This binder, a nanobody, covers a continuous patch on one face of its target, a bacterial Dabb family protein. The patch joins part of a helix, the strand that follows it and a few loop residues. The helix offers a greasy ridge with an aromatic ring and some polar neighbours, while the strand alternates acidic and greasy side chains and has a backbone open to pairing. Everything said here about structure and binding comes from computation, and none of it has been measured.

Target sequence: MIQHIVLFRVKDGTPRELQQKACDRLEGLAGKIPGVRSLKAGLDIGVSGNFDFGLVAELDDQAALDRFSTDAGHLDVAYWILEFREEIAILDIAR

Starting nanobody sequence: QVQLVESGGGLVQAGGSLRLSCAASGSISDVLNVGWYRQAPGKQRELVAAIANNRIIVYADSVKGRFTISRDNAKNTVYLQMNSLKPGDTAVYYCNLDSRQSGVYKAYWGQGTQVTVSS

Predicted starting complex, target first:
């Protein structure tokens, strides 16, 4: 099992509502991609210096990670987020 | 740092073709995504085409079958071949690239190149 973790930092002045919409669209991918057991996303609590929002996905294996990474619905969300985010950090934990 | 320079824009008649180029220079490492976006006057910027994870190609529905994205890794250059152009394709076209910098992926954008399609 793989825990897929992504942290997002957005451009200064990006509305909180847009960031919440990003989290909602990411969670909307749950149950639509084979081998993705769960996907949770949420805003940072507002600690200065932290990333702005992030996700944790629970994936069956490497094949599920590959399916998630290439899924059309996921990519649609990711490229929309790219319009207002500056940085991402990615961590994949083997369980 | 990474710099992106677009070229190949211009004025073309409907039905014509253009080829955009995006040359990347600087400290380029572990490219996650490259792509083309466009912005028409009074509209939000939208995705046109992208190469994800160095292999998965995505197109906006409005350009499928007419546009082709490609990449020359040796030249750090991404291309957009635009065929069967329509007046609705008129926009400023921006190149985008995600490059790894100090443990994170950072998004870089070019200055844009104008494409104008006359009827």
């Amino acid at each position: 099992m793989i825990q897929h973790i992504v942290l997002f930092r957005v451009k200064d002045g990006t509305p909180r509502e847009l960031q919440q919409k990003a989290c909602d669209r990411l969670e909307g991918l749950a149950g639509k991609i084979p081998g993705v057991r769960s996907l949770k996303a949420g805003l940072d609590i507002g600690v200065s210096g932290n990333f702005d929002f992030g996700l944790v996905a629970e994936l069956d294996d490497q094949a599920a990670l590959d399916r998630f990474s290439t899924d059309a619905g996921h990519l649609d969300v990711a490229y929309w987020i790219l319009e207002f985010r500056e940085e991402i950090a990615i961590l994949d934990i083997a369980r | 740092q990474v710099q992106l320079v677009e070229s190949g824009g211009g004025l073309v008649q409907a039905g014509g073709s253009l080829r955009l180029s995006c040359a990347a220079s600087g400290s380029i490492s572990d490219v996650l995504n490259v792509g083309w976006y466009r912005q028409a006057p009074g509209k939000q910027r939208e995705l046109v085409a992208a190469i994800a994870n160095n292999r998965i190609i995505v197109y906006a529905d409005s350009v499928k079958g007419r546009f082709t994205i490609s990449r020359d890794n040796a030249k750090n250059t991404v291309y957009l071949q635009m065929n069967s152009l329509k007046p609705g394709d008129t926009a400023v076209y921006y190149c985008n690239l995600d490059s790894r910098q100090s443990g994170v992926y950072k998004a870089y954008w070019g200055q844009g190149t104008q494409v104008t399609v006359s009827s």

Numbering runs sequentially along each chain. In the starting model, the binder's CDR1 and CDR2 loops and some framework residues face the target helix around Leu75, Tyr79 and Leu82. Its CDR3 runs beside the target strand from Glu86 to Ile90, with binder Tyr105 and Ala107 making backbone-to-backbone hydrogen bonds to Ile88 and Glu86. Binder Asp98 forms a salt bridge with target Arg85, and binder Lys106 forms one with Glu87.

The first candidate carries two CDR3 substitutions, Tyr105→Ala and Lys106→Asn. It is predicted to bind far more weakly than the starting design, which stays the running best. Tyr105 had packed on target Ile88 and Ile90; Ala105 keeps only the backbone hydrogen bond. Asn106 still touches Glu87 but has no charge to pair with it. Losing both a large ring and a salt bridge probably hurts, though the two effects cannot be separated.

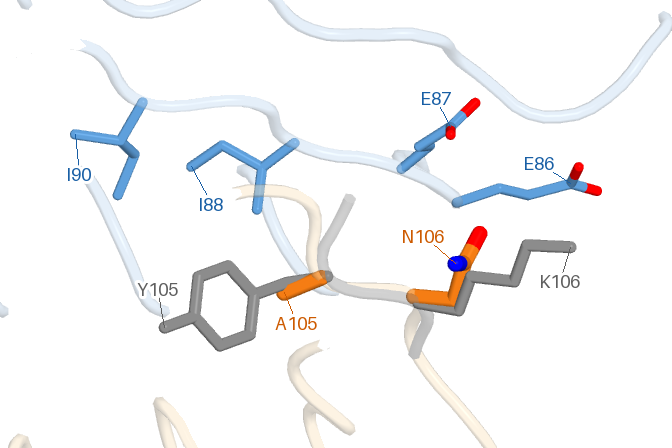
Binder substitutions Tyr105→Ala and Lys106→Asn near target Glu86, Glu87, Ile88 and Ile90, with the old side chains gray, the new ones orange and the target's residues blue. Throughout, dashed lines are the polar contacts of just the one model drawn; only those that persist from model to model count as bonds in the text.

The next candidate combines Asn33→Asp in CDR1, Ala50→Leu in CDR2, and Asn96→Arg and Tyr105→Lys in CDR3. The modelled interaction becomes much weaker, and the running best is unchanged. The model no longer settles on a reliable placement, so there are no new contacts to read. One likely problem is Lys105, which would put a charge where an aromatic ring had met greasy Ile88 and Ile90.

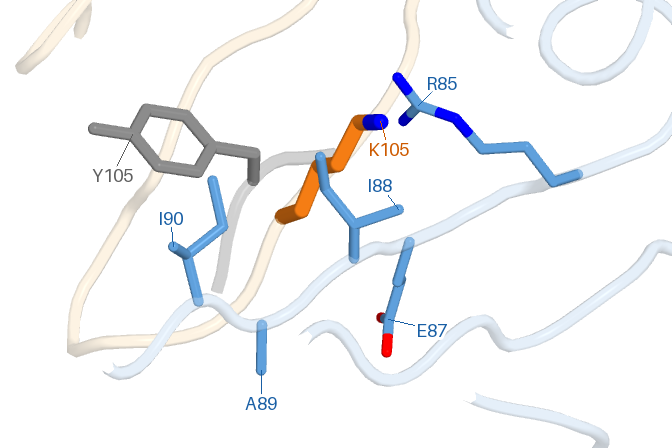
Binder substitution Tyr105→Lys, laid onto the earlier design's pose, near target Arg85, Glu87, Ile88, Ala89 and Ile90.

Another candidate has Leu32→Ile in CDR1, Ala52→Phe in CDR2, and Tyr105→Phe and Lys106→Gly in CDR3. It scores far below the running best, which stands. Again the placement is unreliable. Gly106 has no side chain with which to replace the salt bridge to target Glu87, and Phe52 is much bulkier than the alanine that rested on Leu75; either could contribute.

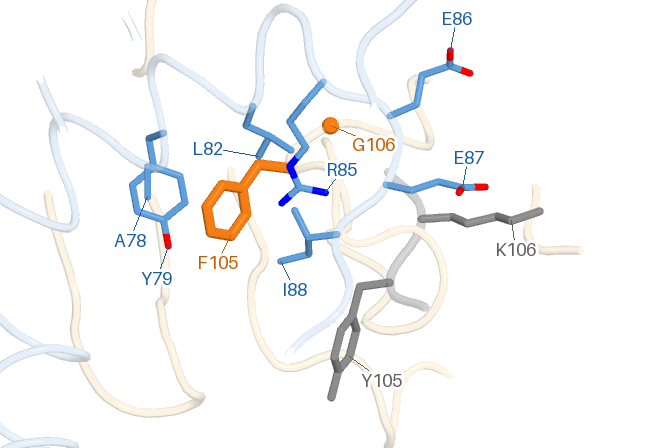
Binder substitutions Tyr105→Phe and Lys106→Gly, laid onto the earlier design's pose, near target Tyr79, Leu82, Arg85, Glu86, Glu87 and Ile88.

Ala50→Leu returns, now paired with Asp98→Asn in CDR3. Predicted affinity falls, though less drastically, and the running best holds. Leu50 contacts target Leu75 instead of Tyr79, and binder Asn33 loses its hydrogen bond to Tyr79. Asn98 still hydrogen-bonds to target Arg85, but a neutral side chain likely holds that positive charge less firmly than aspartate does.

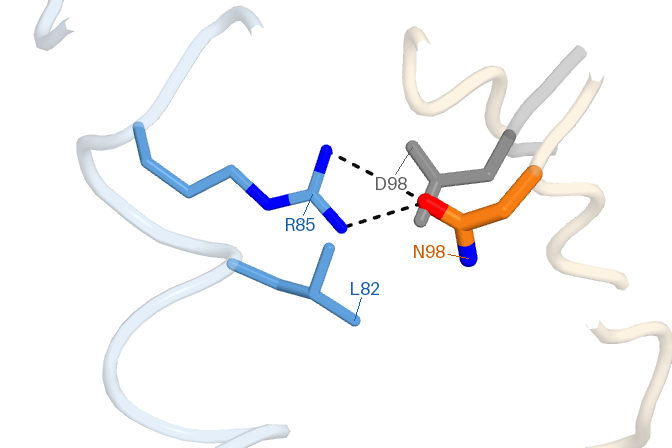
Binder substitution Asp98→Asn beside target Leu82 and Arg85.

The following candidate joins Ile51→Phe and Val58→Ile in CDR2 with Asp98→Tyr and Val104→Ile in CDR3. It is predicted to bind much more weakly and is set aside. No dependable pose emerges. Tyr98 cannot supply the negative charge that had paired with target Arg85, a plausible part of the loss alongside the three other changes.

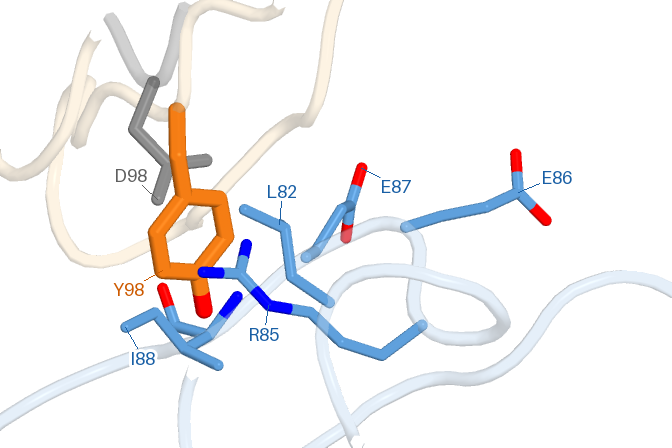
Binder substitution Asp98→Tyr, laid onto the earlier design's pose, near target Leu82, Arg85, Glu86, Glu87 and Ile88.

Next come two CDR3 substitutions, Asn96→Arg and Tyr105→Phe. The modelled interaction gets weaker, so the running best remains. Phe105 keeps the backbone hydrogen bond and the packing on target Ile88 but loses contact with Ile90. Arg96 still touches Leu82, yet now sits near Arg85, and repulsion between the two positive charges may count against it.

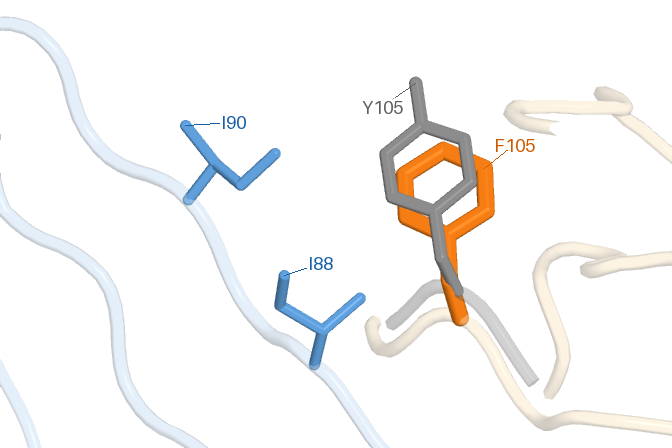
Binder substitution Tyr105→Phe near target Ile88 and Ile90.

A candidate with Ile56→Asn in CDR2 and Ala107→Asn in CDR3 follows. It scores below the running best and is not carried forward. Asn56 stays against target Thr70, and Asn107 adds contact with Leu82 while keeping its backbone hydrogen bond to Glu86. Elsewhere, binder Asn33 and Tyr37 lose hydrogen bonds to Tyr79. Polar Asn107 is probably a poor partner for greasy Leu82.

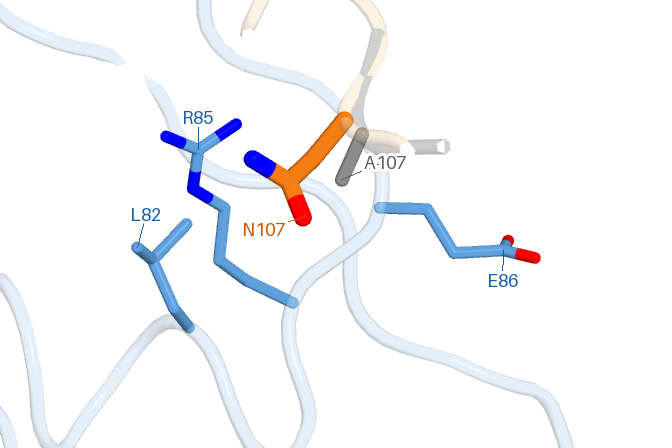
Binder substitution Ala107→Asn near target Leu82, Arg85 and Glu86.

Position 107 changes again in a candidate with Asn33→Trp and Ala107→Lys. Its predicted affinity falls sharply, leaving the running best in place. Trp33 shifts to target Leu75, giving up the hydrogen bond and packing at Tyr79. Lys107 gains several contacts, including hydrogen bonds to the backbone of Leu82 and Arg85, but it also lies near Lys11, where like charges should repel. More contacts do not guarantee a better prediction.

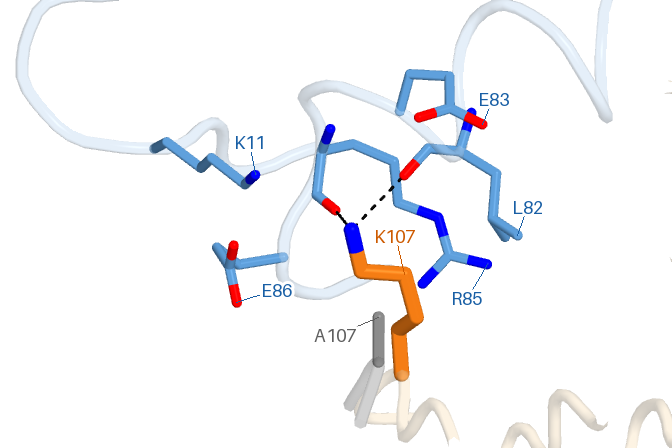
Binder substitution Ala107→Lys near target Lys11, Leu82, Glu83, Arg85 and Glu86.

Val58→Tyr in CDR2 and Val104→Ile in CDR3 make up another candidate, which is predicted to bind more weakly than the running best. Tyr58 gains a hydrogen bond to target Asp76, and Ile104 still rests on Glu87. Meanwhile binder Asn53 loses its hydrogen bond to the backbone of Ser69, and Tyr105 its contact with Ile90. The larger side chains may disturb their neighbours, but the contacts do not settle which one matters.

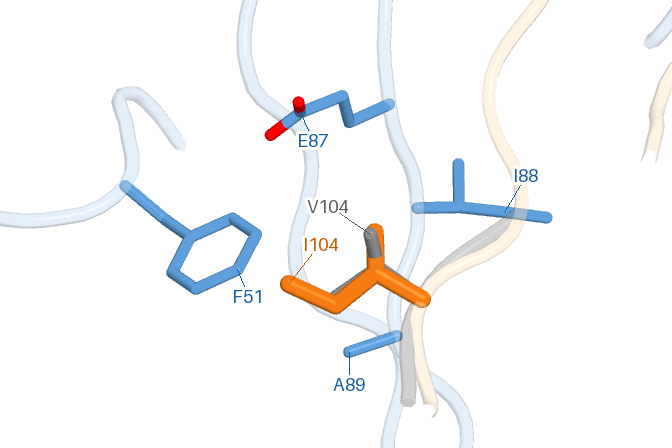
Binder substitution Val104→Ile near target Phe51, Glu87, Ile88 and Ala89.

The candidate after that pairs Ile56→Val in CDR2 with Ser102→Gly in CDR3. It is predicted to bind more tightly, and both substitutions enter the new running best. Val56 still packs on target Thr70 and now on Leu75 too, a greasy match that may help. Residue 102 has no steady target contact before or after, so its share is unknown.

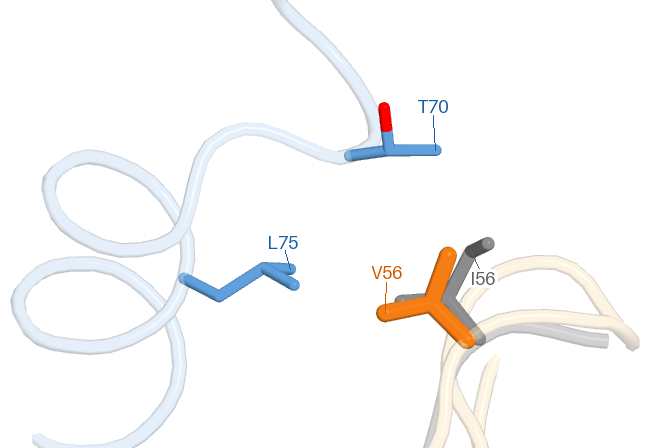
Binder substitution Ile56→Val near target Thr70 and Leu75.

On this new background, Asp98→Arg and Tyr105→Val are tried together in CDR3. The modelled interaction becomes far weaker, and the running best stays. The pose is no longer trustworthy. Arg98 would replace attraction to target Arg85 with repulsion, and Val105 lacks the ring that had met Ile88; both are reasonable suspects.

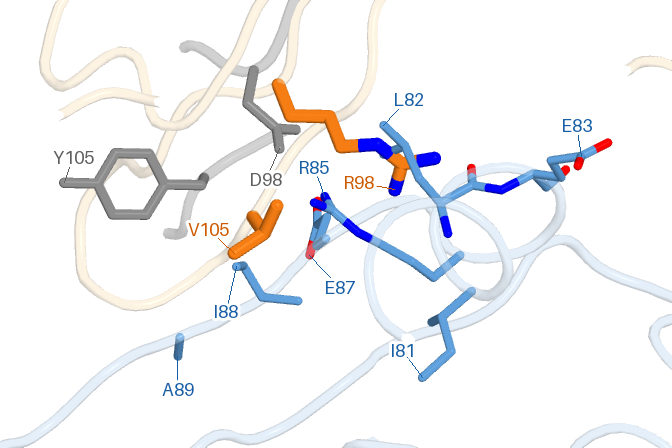
Binder substitutions Asp98→Arg and Tyr105→Val, laid onto the earlier design's pose, near target Leu82, Arg85, Glu87 and Ile88.

Four substitutions arrive at once: Val31→Ala in CDR1, and Ser99→Pro, Gln101→Glu and Lys106→Arg in CDR3. This candidate scores above the running best and replaces it, with all four carried forward. Arg106 keeps both the packing and the salt bridge at target Glu87, as expected when one positive side chain replaces another. The other three touch nothing steadily, and binder Trp109 even loses its contact with Leu82, so the contacts do not explain the gain.

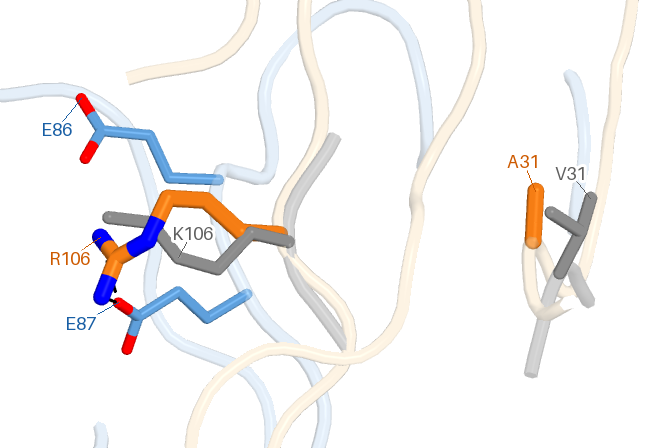
Binder substitutions Lys106→Arg and Val31→Ala, with target Glu86 and Glu87.

A further candidate combines Leu32→Ile in CDR1, Ala50→Tyr and Asn53→Glu in CDR2, and Val104→Trp in CDR3. Predicted affinity drops steeply, and the running best is kept. No firm placement survives. Tyr50 and Trp104 are much larger than the residues they replace, so crowding is a fair guess, but no single change can be blamed.

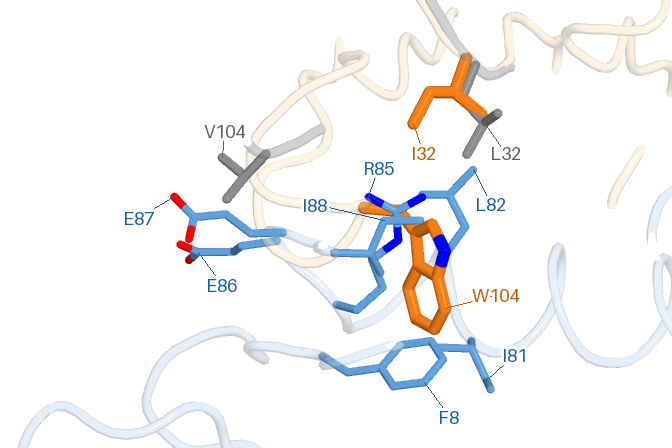
Binder substitutions Val104→Trp and Leu32→Ile, laid onto the earlier design's pose, near target Phe8, Leu82, Arg85, Glu87 and Ile88.

Two CDR2 substitutions, Ala52→Ile and Arg55→Ser, come next. The candidate is predicted to bind much more weakly and is dropped. Ile52 still packs on target Leu75 and Tyr79, but the backbone hydrogen bond from residue 52 to Tyr79 is gone, as is binder Asn53's bond to Ser69. Arg55 had made only loose contact near Asp66, and Ser55 makes none. Ile52's extra bulk may be what disturbs the loop.

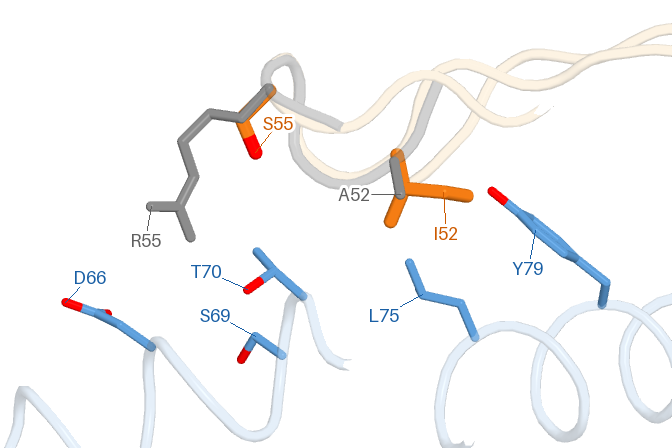
Binder substitutions Ala52→Ile and Arg55→Ser near target Asp66, Ser69, Thr70, Leu75 and Tyr79.

Position 55 changes again, this time as Arg55→Gly, with Ala107→Val in CDR3. The modelled interaction gets stronger, and both substitutions join the running best. Val107 keeps the backbone hydrogen bond to target Glu86 and packs on Leu82 and Arg85, a greasy contact that plausibly helps. Binder Arg106 also gains a salt bridge with Glu86. Gly55 touches nothing steadily, which suggests that Arg55 is dispensable here.

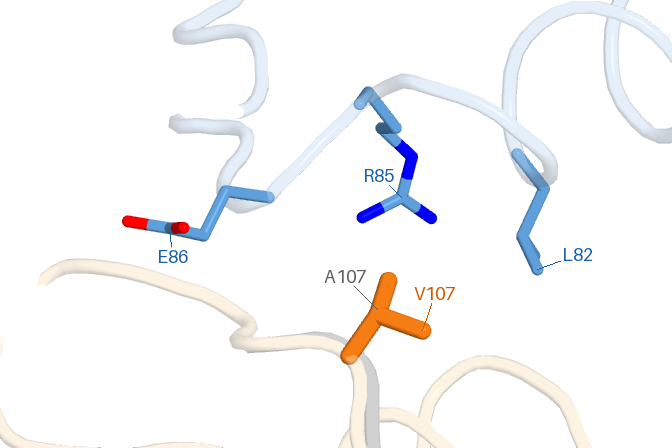
Binder substitution Ala107→Val near target Leu82, Arg85 and Glu86.

Ala50→Ser in CDR2 is then combined with Tyr105→Phe in CDR3. This candidate scores level with the running best, which is retained. Ser50 adds a hydrogen bond to target Tyr79 without a visible benefit. Phe105 keeps the packing and backbone hydrogen bond at Ile88, so the ring appears to matter more than tyrosine's hydroxyl.

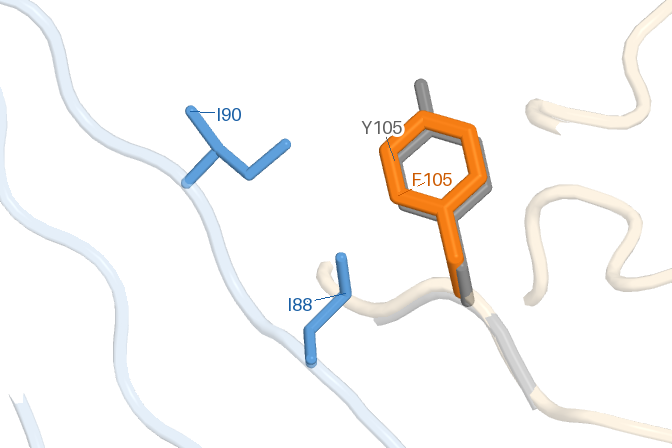
Binder substitution Tyr105→Phe near target Ile88 and Ile90.

Neighbouring CDR3 positions change in a candidate with Val104→Thr and Tyr105→Ala. It is predicted to bind far more weakly, so the running best stands. Thr104 still packs on target Glu87, and Ala105 keeps its backbone hydrogen bond to Ile88 but not its packing there. The missing ring is the likelier cause, though Thr104 may contribute.

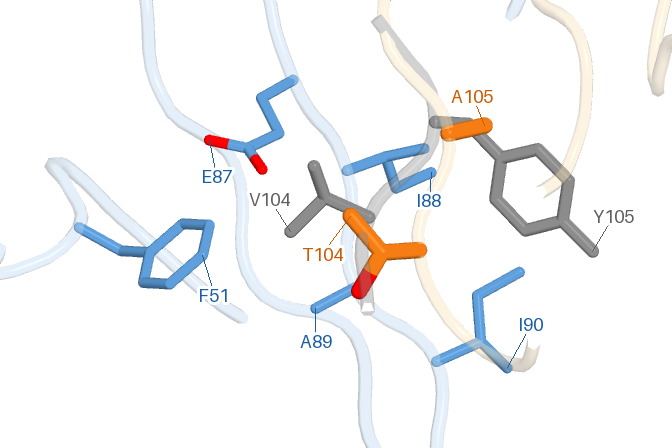
Binder substitutions Tyr105→Ala and Val104→Thr near target Phe51, Glu87, Ile88, Ala89 and Ile90.

Gly103→Leu and Arg106→Lys, both in CDR3, form another candidate. Predicted affinity is essentially unchanged, and neither substitution is adopted. Leu103 comes only loosely near target Ala89, as glycine did. Lys106 still packs on Glu87 but loses the modelled salt bridges to Glu86 and Glu87. With the positive charge still close to two acids, that loss may cost little.

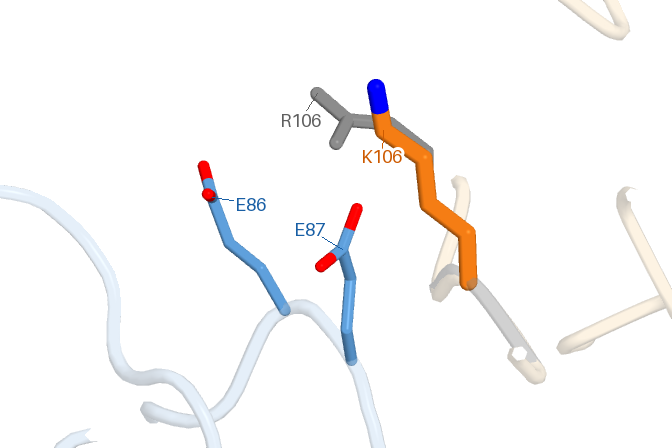
Binder substitution Arg106→Lys near target Glu86 and Glu87.

The overall best is therefore the candidate that introduced Gly55 and Val107, and it is predicted to bind far more tightly than the starting design. It differs from the start by Val31→Ala, Arg55→Gly, Ile56→Val, Ser99→Pro, Gln101→Glu, Ser102→Gly, Lys106→Arg and Ala107→Val.

Final nanobody sequence: QVQLVESGGGLVQAGGSLRLSCAASGSISDALNVGWYRQAPGKQRELVAAIANNGVIVYADSVKGRFTISRDNAKNTVYLQMNSLKPGDTAVYYCNLDPREGGVYRVYWGQGTQVTVSS

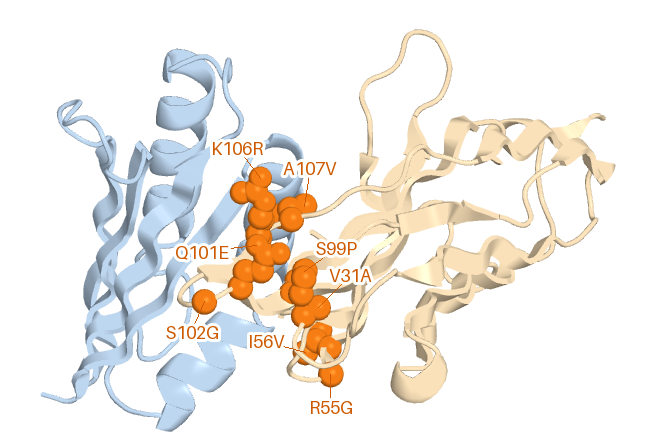
The whole final complex, with the target pale blue, the binder pale orange and the side chains that differ from the start shown as orange spheres.

Along the target strand, the predictions favor an aromatic residue at binder position 105 to cover Ile88: alanine, lysine and valine appear only in candidates that fall far behind, while phenylalanine can match tyrosine. Position 106 suits a positive side chain facing Glu86 and Glu87, with arginine and lysine both acceptable. Position 107 favors a small greasy residue such as valine over asparagine or lysine.

Beside target Arg85, position 98 is best kept as aspartate, since every replacement tried there accompanies a loss, and a positive charge at 96 or 98 is best avoided. Against the helix, Asn33 suits Tyr79, position 50 favors a small residue, and position 56 favors valine near Thr70 and Leu75. Bulk at 52 or 104 is a poor bet. Most of these lessons come from substitutions made together, so they are guides to what the predictions favor, not isolated effects.